# Side-chain substitutions in a minibinder against a DUF5678 protein

The target, from a DUF5678 domain-containing protein of Cyanophyceae: MNLSSIDGIDIDRITYLQQQEALFEQAKPNLLEQYLGEFVAFENAVLDHDRDERKLAERIYKKYGDRDILIKQVLLRNPKFFVHI

The starting 91-residue binder: MVEELIEKLKELLKDYDFDIEYDGNTLLIYYGDELYDIFEKHKEKYGIFDNSAKHISPKKGWVRYMNFDSKEEAEEFLKNFVKVIEEILKQ

Backbone model:
């Protein structure tokens, strides 16, 4: 499959990330037991984790390169955006 | 309107590494380390990007993947984002 655009929006990228987010939510009860409060890098399962988001992201880039991998914090409740505005 | 809010953000942040794309109910927000540090500094006050998908792309730096339940939620986020950026830039 050819890449559609280097600088444009990529529908296959969005669909892939949506699928991975759904899998993350499915796994969340187990993730809460192991990783509460940490960031996890997630592609079908946890690839790596860290308390520090930047350290995690740097390791993931070094290992997997230019690949869309979700990095999310494992929290009991997802906070709303801009709650205090 | 989403398109107008995106163009406003791009103008406000024109001196930074910043880009934003919208498709349906999904935003992809791209920014470099300078904006990442600014957002982290202010996140307790504004709650910016507290629990959203992130990764590092060599082309764009940080990428926030944000998937909303509706267009109205995306517009509300963008309106608030504009306000927060305007406040930060006054500092």
């Amino acid at each position: 499959m050819n890449l559609s655009s280097i600088d444009g929006i990529d529908i296959d990228r969005i669909t892939y990330l949506q699928q991975q987010e759904a899998l993350f939510e499915q796994a969340k009860p187990n993730l809460l037991e192991q990783y509460l409060g940490e960031f996890v890098a997630f592609e079908n399962a946890v690839l790596d984790h860290d308390r520090d988001e930047r350290k995690l992201a740097e390791r993931i880039y070094k290992k997997y390169g230019d690949r869309d991998i979700l990095i999310k914090q494992v929290l009991l409740r997802n906070p709303k955006f801009f709650v205090h505005i | 309107m989403v398109e107008e809010l995106i163009e406003k953000l791009k103008e406000l942040l024109k001196d930074y590494d910043f880009d934003i794309e919208y498709d349906g109910n999904t935003l992809l927000i791209y920014y470099g380390d300078e904006l990442y540090d600014i957002f982290e500094k202010h996140k307790e006050k504004y709650g910016i990007f507290d629990n959203s998908a992130k990764h590092i792309s060599p082309k764009k730096g940080w990428v926030r993947y944000m998937n909303f339940d509706s267009k109205e939620e995306a517009e509300e986020f963008l309106k608030n984002f504009v306000k927060v950026i305007e406040e930060i830039l006054k500092q």

The target site combined a largely nonpolar helical face (I11, I14, L17), a charged helix (E53, R54), an acidic loop (D66, D68) leading into a strand (L70, I71), and an aromatic tail (F81, F82). All structures and changes in binding described here were computed, not measured. Each candidate carried substitutions in the binder and was compared with the template, the best design up to that point.

## Y46W/R64H/F81V

With Y46W/R64H/F81V, predicted binding deteriorated. The small valine in helix 3 lost the packing against target F82, and the other substitutions removed glancing contacts with the target's tail and E53. None of the new side chains found a steady partner.

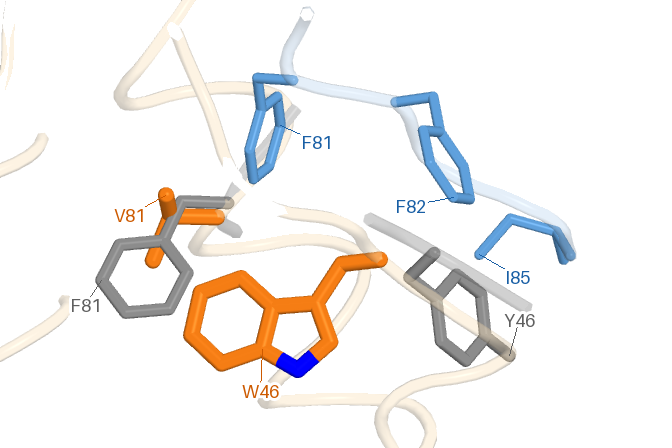
Y46W and F81V near target F81, F82 and I85, with old side chains gray, new ones orange and target residues blue. These views use one predicted model apiece and draw its polar contacts as dashes; the text follows the consensus of the predictions, so the two can differ.

## E44R/K54M/F81Y

The E44R/K54M/F81Y variant brought neither gain nor loss in modelled binding. In strand 3, K54M traded a salt bridge to target E53 and a backbone hydrogen bond to target I71 for packing against target L17 and D68. Binder Y81 preserved the aromatic contact with target F82, while binder R44 had no lasting partner.

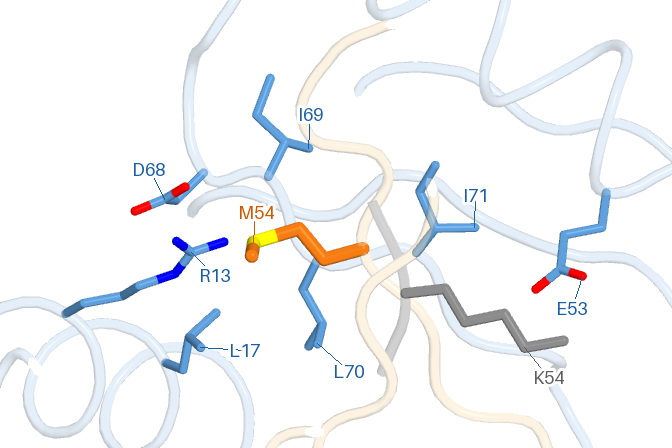
K54M with target L17, E53, D68 and I71.

## W62E/F81M/V84E

The predicted affinity of W62E/F81M/V84E trailed the template's by far, and no reliable binding arrangement emerged. W62, in binder strand 4, had covered target E53, R54 and A57, and both helix 3 residues had rested on target F82. Introducing carboxylates at two packing positions was a plausible cause.

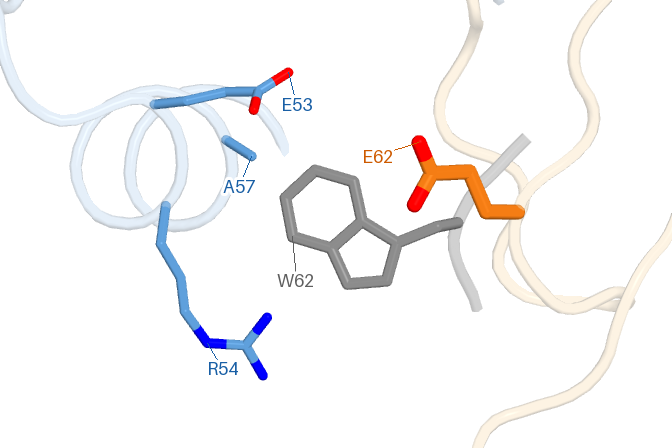
W62E with target E53, R54 and A57.

## H55K/Y65W

Carrying H55K/Y65W, the binder formed a stronger predicted interaction and became the template. In strand 4, tyrosine had lain against target L17 and Q18. The larger indole spanned target I14, L17, E21 and L70 and hydrogen-bonded to that glutamate. H55K gave up hydrogen bonds to target R13 and D68 without replacing them, so tryptophan seemed the likelier contributor, although it was not tested alone.

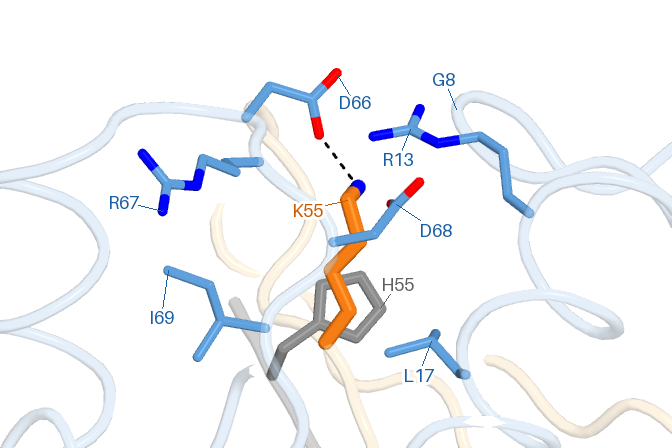
H55K with target R13, D66, R67 and D68.

## I29A/D50P

With I29A/D50P, computed binding held steady and the template stayed. The loop proline settled against target F81, which aspartate had only grazed, but binder F49 lost its contact with the same ring, perhaps cancelling the gain. Binder position 29, in strand 2, had no steady target contact.

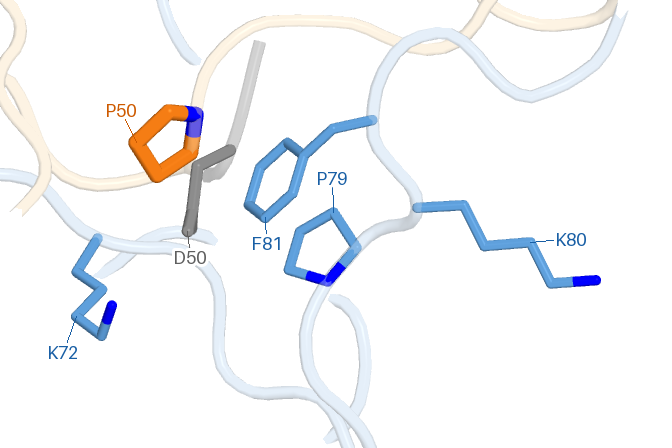
D50P with target K72, P79, K80 and F81.

## E40Q/K59V/V84I

The E40Q/K59V/V84I variant scarcely changed predicted binding. Glutamine in helix 2 removed a negative charge beside target E53, whereas V84I exchanged packing on target V83 for a light touch on target I85. These effects may have offset each other. Binder loop position 59 remained unengaged.

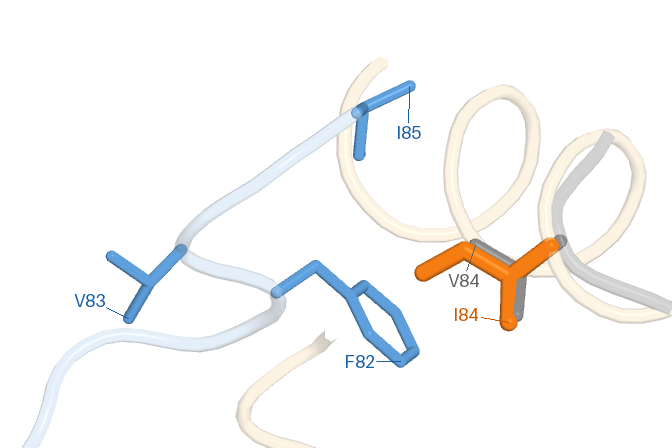
V84I with target F82, V83 and I85.

## E21S/G47Y

The expected affinity of E21S/G47Y roughly equalled the template's. The loop tyrosine kept glycine's backbone hydrogen bond to target F82 and added packing against target P79 and F82, while binder position 21 remained peripheral. The contacts did not explain why the extra packing brought no benefit.

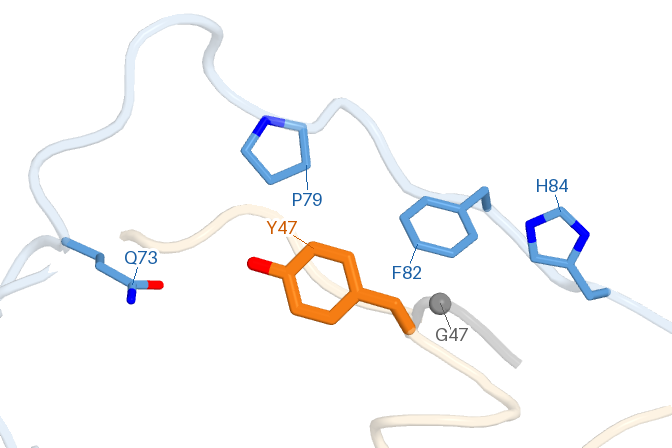
G47Y with target Q73, P79, F82 and H84.

## D23Y/G61R/M66F

Carrying D23Y/G61R/M66F, the binder was predicted to hold the target more strongly and became the template. In strand 1, tyrosine lay against target I11, a nonpolar side chain that aspartate had hardly reached. In strand 4, phenylalanine took over methionine's contact with target F81, and arginine brushed target D7.

The pose shifted, adding hydrogen bonds from binder T26 to target Q18 and between the backbones of binder Y46 and target F82. No single substitution could be credited.

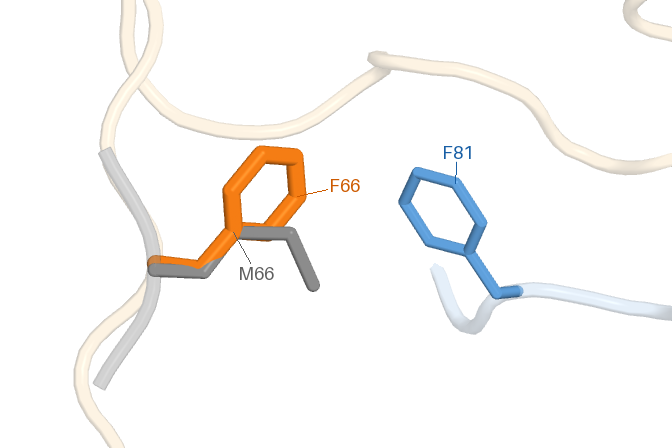
M66F with target F81.

## Y46F/F49K/K54F

With Y46F/F49K/K54F, modelled binding deteriorated sharply. The template's K54 formed salt bridges with target D66 and D68 and hydrogen bonds to that loop's backbone. Phenylalanine could supply neither and instead lay against target L17 and D68. The pose moved, binder position 46 lost its backbone bond to target F82, and binder K49 only skimmed the tail.

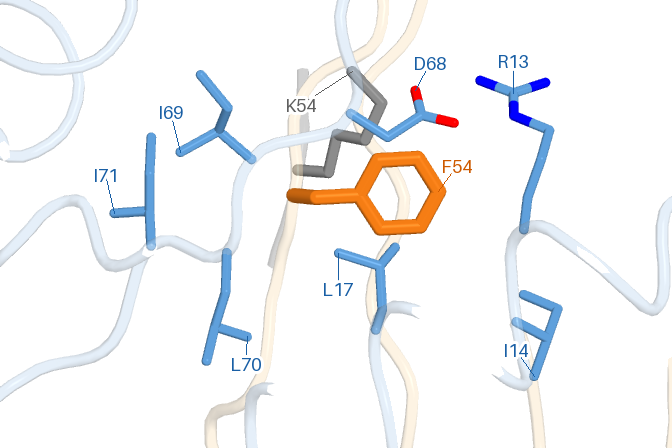
K54F with target R13, L17, D68 and I71.

## K54E/N80E

The K54E/N80E variant was dropped, with far weaker predicted binding. Binder E54 lost the lysine's bonds to the acidic loop and, despite a backbone bond to target I71, sat near target E53, where repulsion was likely. Neighbouring binder residues S52 and A53 also lost hydrogen bonds. Binder E80 merely grazed target H84.

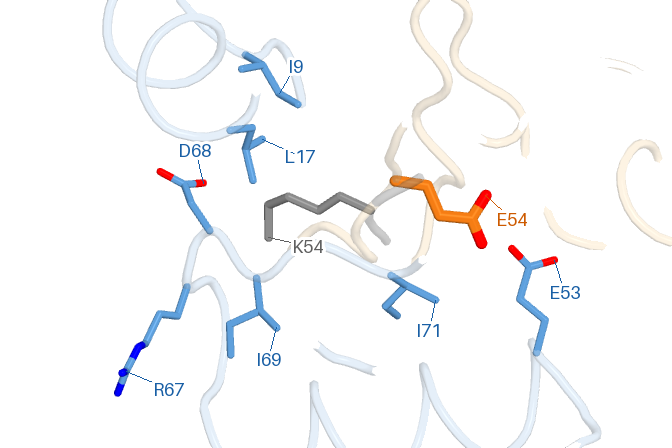
K54E with target E53, R67, D68 and I71.

## K45E/K54D/K55E

The computed affinity of K45E/K54D/K55E trailed the template's. K54D again removed the salt bridges to the acidic loop, and the pose shifted. Binder E55 paired with target R13, possibly a partial compensation, but also approached the like charge of target D68. Binder position 45 stayed out of steady contact.

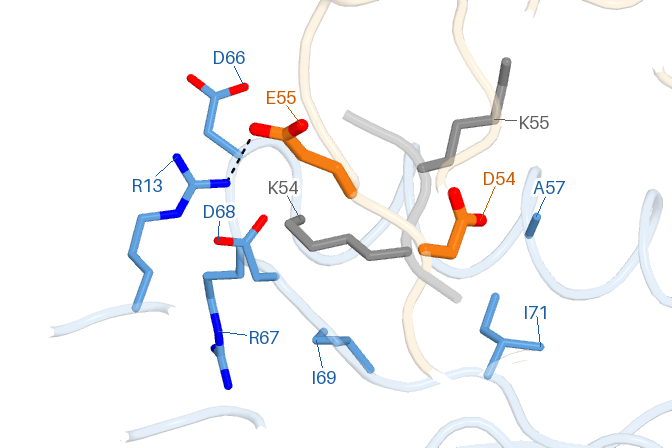
K54D and K55E with target R13, D66 and D68.

## Y36R/W62I/W65Y

Carrying Y36R/W62I/W65Y, the binder formed a far weaker predicted interaction and could not be placed with confidence. Binder Y36 and W62 had both engaged target E53 and R54, while binder W65 had covered the face around target L17. Replacing these rings together probably undermined the fit to both helices.

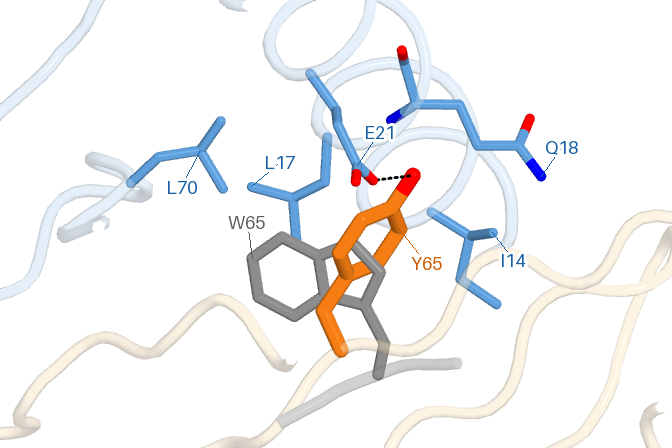
W65Y with target I14, L17, Q18, E21 and L70.

## R61G/W65Y

With R61G/W65Y, which restored two starting residues, predicted binding fell steeply. Tyrosine kept the hydrogen bond to target E21 but no longer reached target I14 or L70, and binder S52 and A53 lost hydrogen bonds. Because the arginine had made only marginal contact, the smaller ring was the more probable cause.

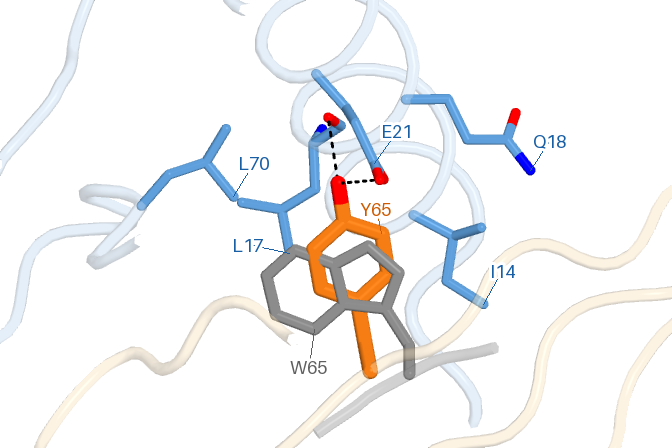
W65Y beside target I14, L17, E21 and L70.

## I48R/N80L/E87D

The I48R/N80L/E87D variant left expected binding about level and was not retained. The loop arginine gained packing on target F39 and a salt bridge to target E53, and the helix 3 leucine met target F82. Binder D87 found no partner. Binder F66 lost its contact with target F81, which may have offset the additions.

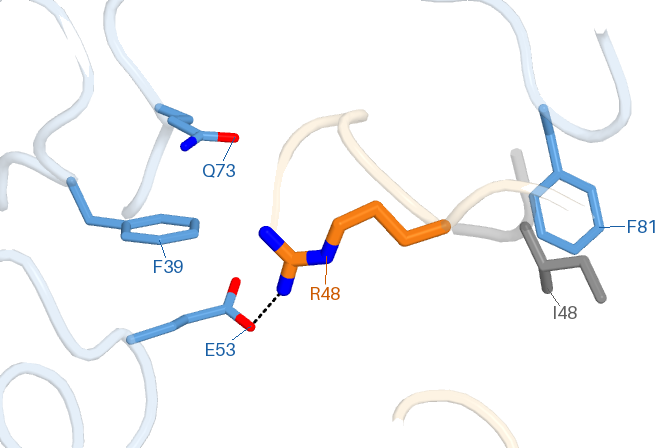
I48R with target F39, E53, Q73 and F81.

## Y23D/K54L/W65Y

The modelled affinity of Y23D/K54L/W65Y fell far short of the template's. Binder position 23 moved from target I11 to L3, leucine touched target I71 instead of bonding to the acidic loop, and binder Y65 again missed target I14 and L70. Any of these losses could have contributed.

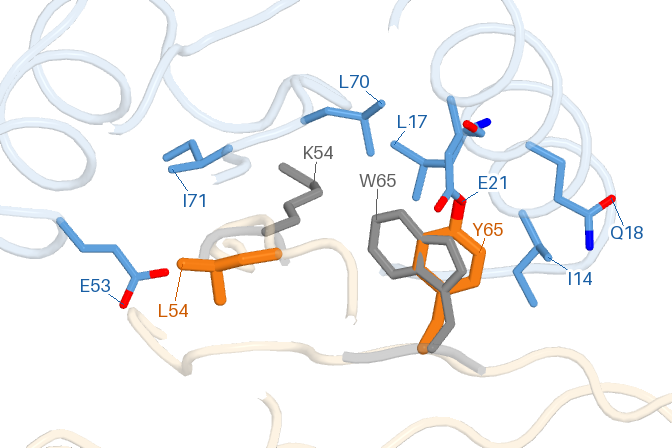
K54L and W65Y with target I14, L17, E21, L70 and I71.

## Y23F/D37T/A53I

Carrying Y23F/D37T/A53I, the binder was predicted to interact much more weakly. In helix 2, threonine reduced a salt bridge with target R54 to a hydrogen bond. In strand 3, isoleucine met target L17 but lost alanine's backbone bond to target I71, perhaps because its bulk displaced the strand. Binder F23 contacted target I14 rather than I11.

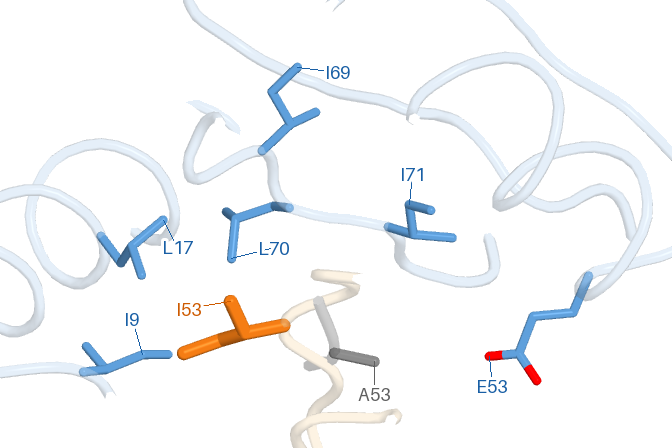
A53I with target L17, L70 and I71.

## K54M/S57L/K60G

With K54M/S57L/K60G, predicted binding improved, and the candidate became the template. Methionine nestled against target E53, A57 and I71, making a backbone hydrogen bond with the last. Binder K55 now held the acidic-loop contacts previously made by K54, suggesting that strand 3 had slipped to accommodate both packing and charge pairing. S57L gave up a hydrogen bond to target Y61, and binder position 60 remained unengaged. The individual contributions were not separated.

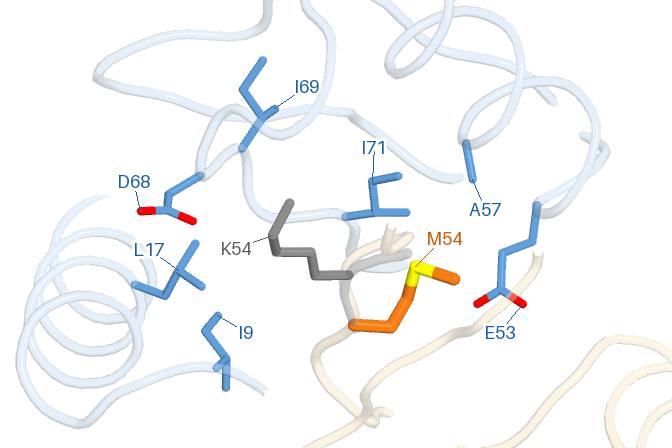
K54M with target E53, A57, D68 and I71.

## The resulting design

The best design overall: MVEELIEKLKELLKDYDFDIEYYGNTLLIYYGDELYDIFEKHKEKYGIFDNSAMKILPKGRWVRWFNFDSKEEAEEFLKNFVKVIEEILKQ

It carried D23Y/K54M/H55K/S57L/K60G/G61R/Y65W/M66F and was predicted to bind far better than the starting design, with a confidently modelled interface.

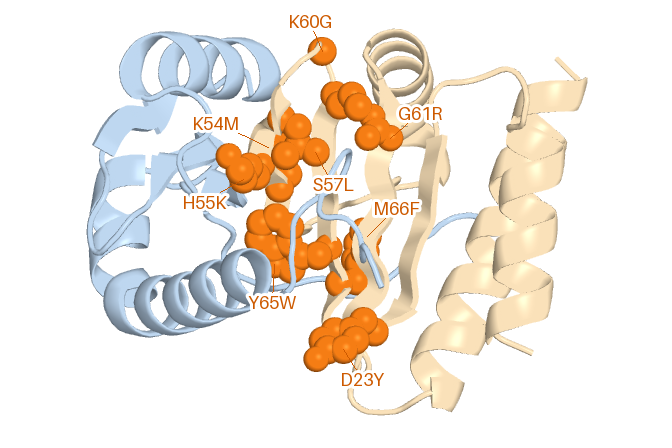
The whole final complex, with the target pale blue, the binder pale orange and side chains that differ from the start as orange spheres.

## What the predictions favored

On the target's helices, the predictions favored broad aromatic side chains: binder W65 across target I14, L17 and E21, binder W62 and Y36 against target R54, and binder Y23 on target I11. Acidic binder residues D33 and D37 paired with target R54, while nonpolar binder residues F77, F81 and V84 gathered around target F82.

In binder strand 3, they favored a small residue at 53, backbone pairing with target I71, and a lysine reaching target D66 and D68, whether from position 54 or 55. Methionine at 54 appeared in an improved candidate alongside K55, but in a neutral one alongside H55. Candidates with leucine or phenylalanine there fared much worse even with K55 present, so nonpolar character alone seemed insufficient.

The predictions argued against acidic residues at binder position 54, smaller replacements for either interface tryptophan, and loss of the ring at binder position 81, while extra contacts with the target's tail did not reliably help. Since substitutions always came in groups, these preferences remained inferences.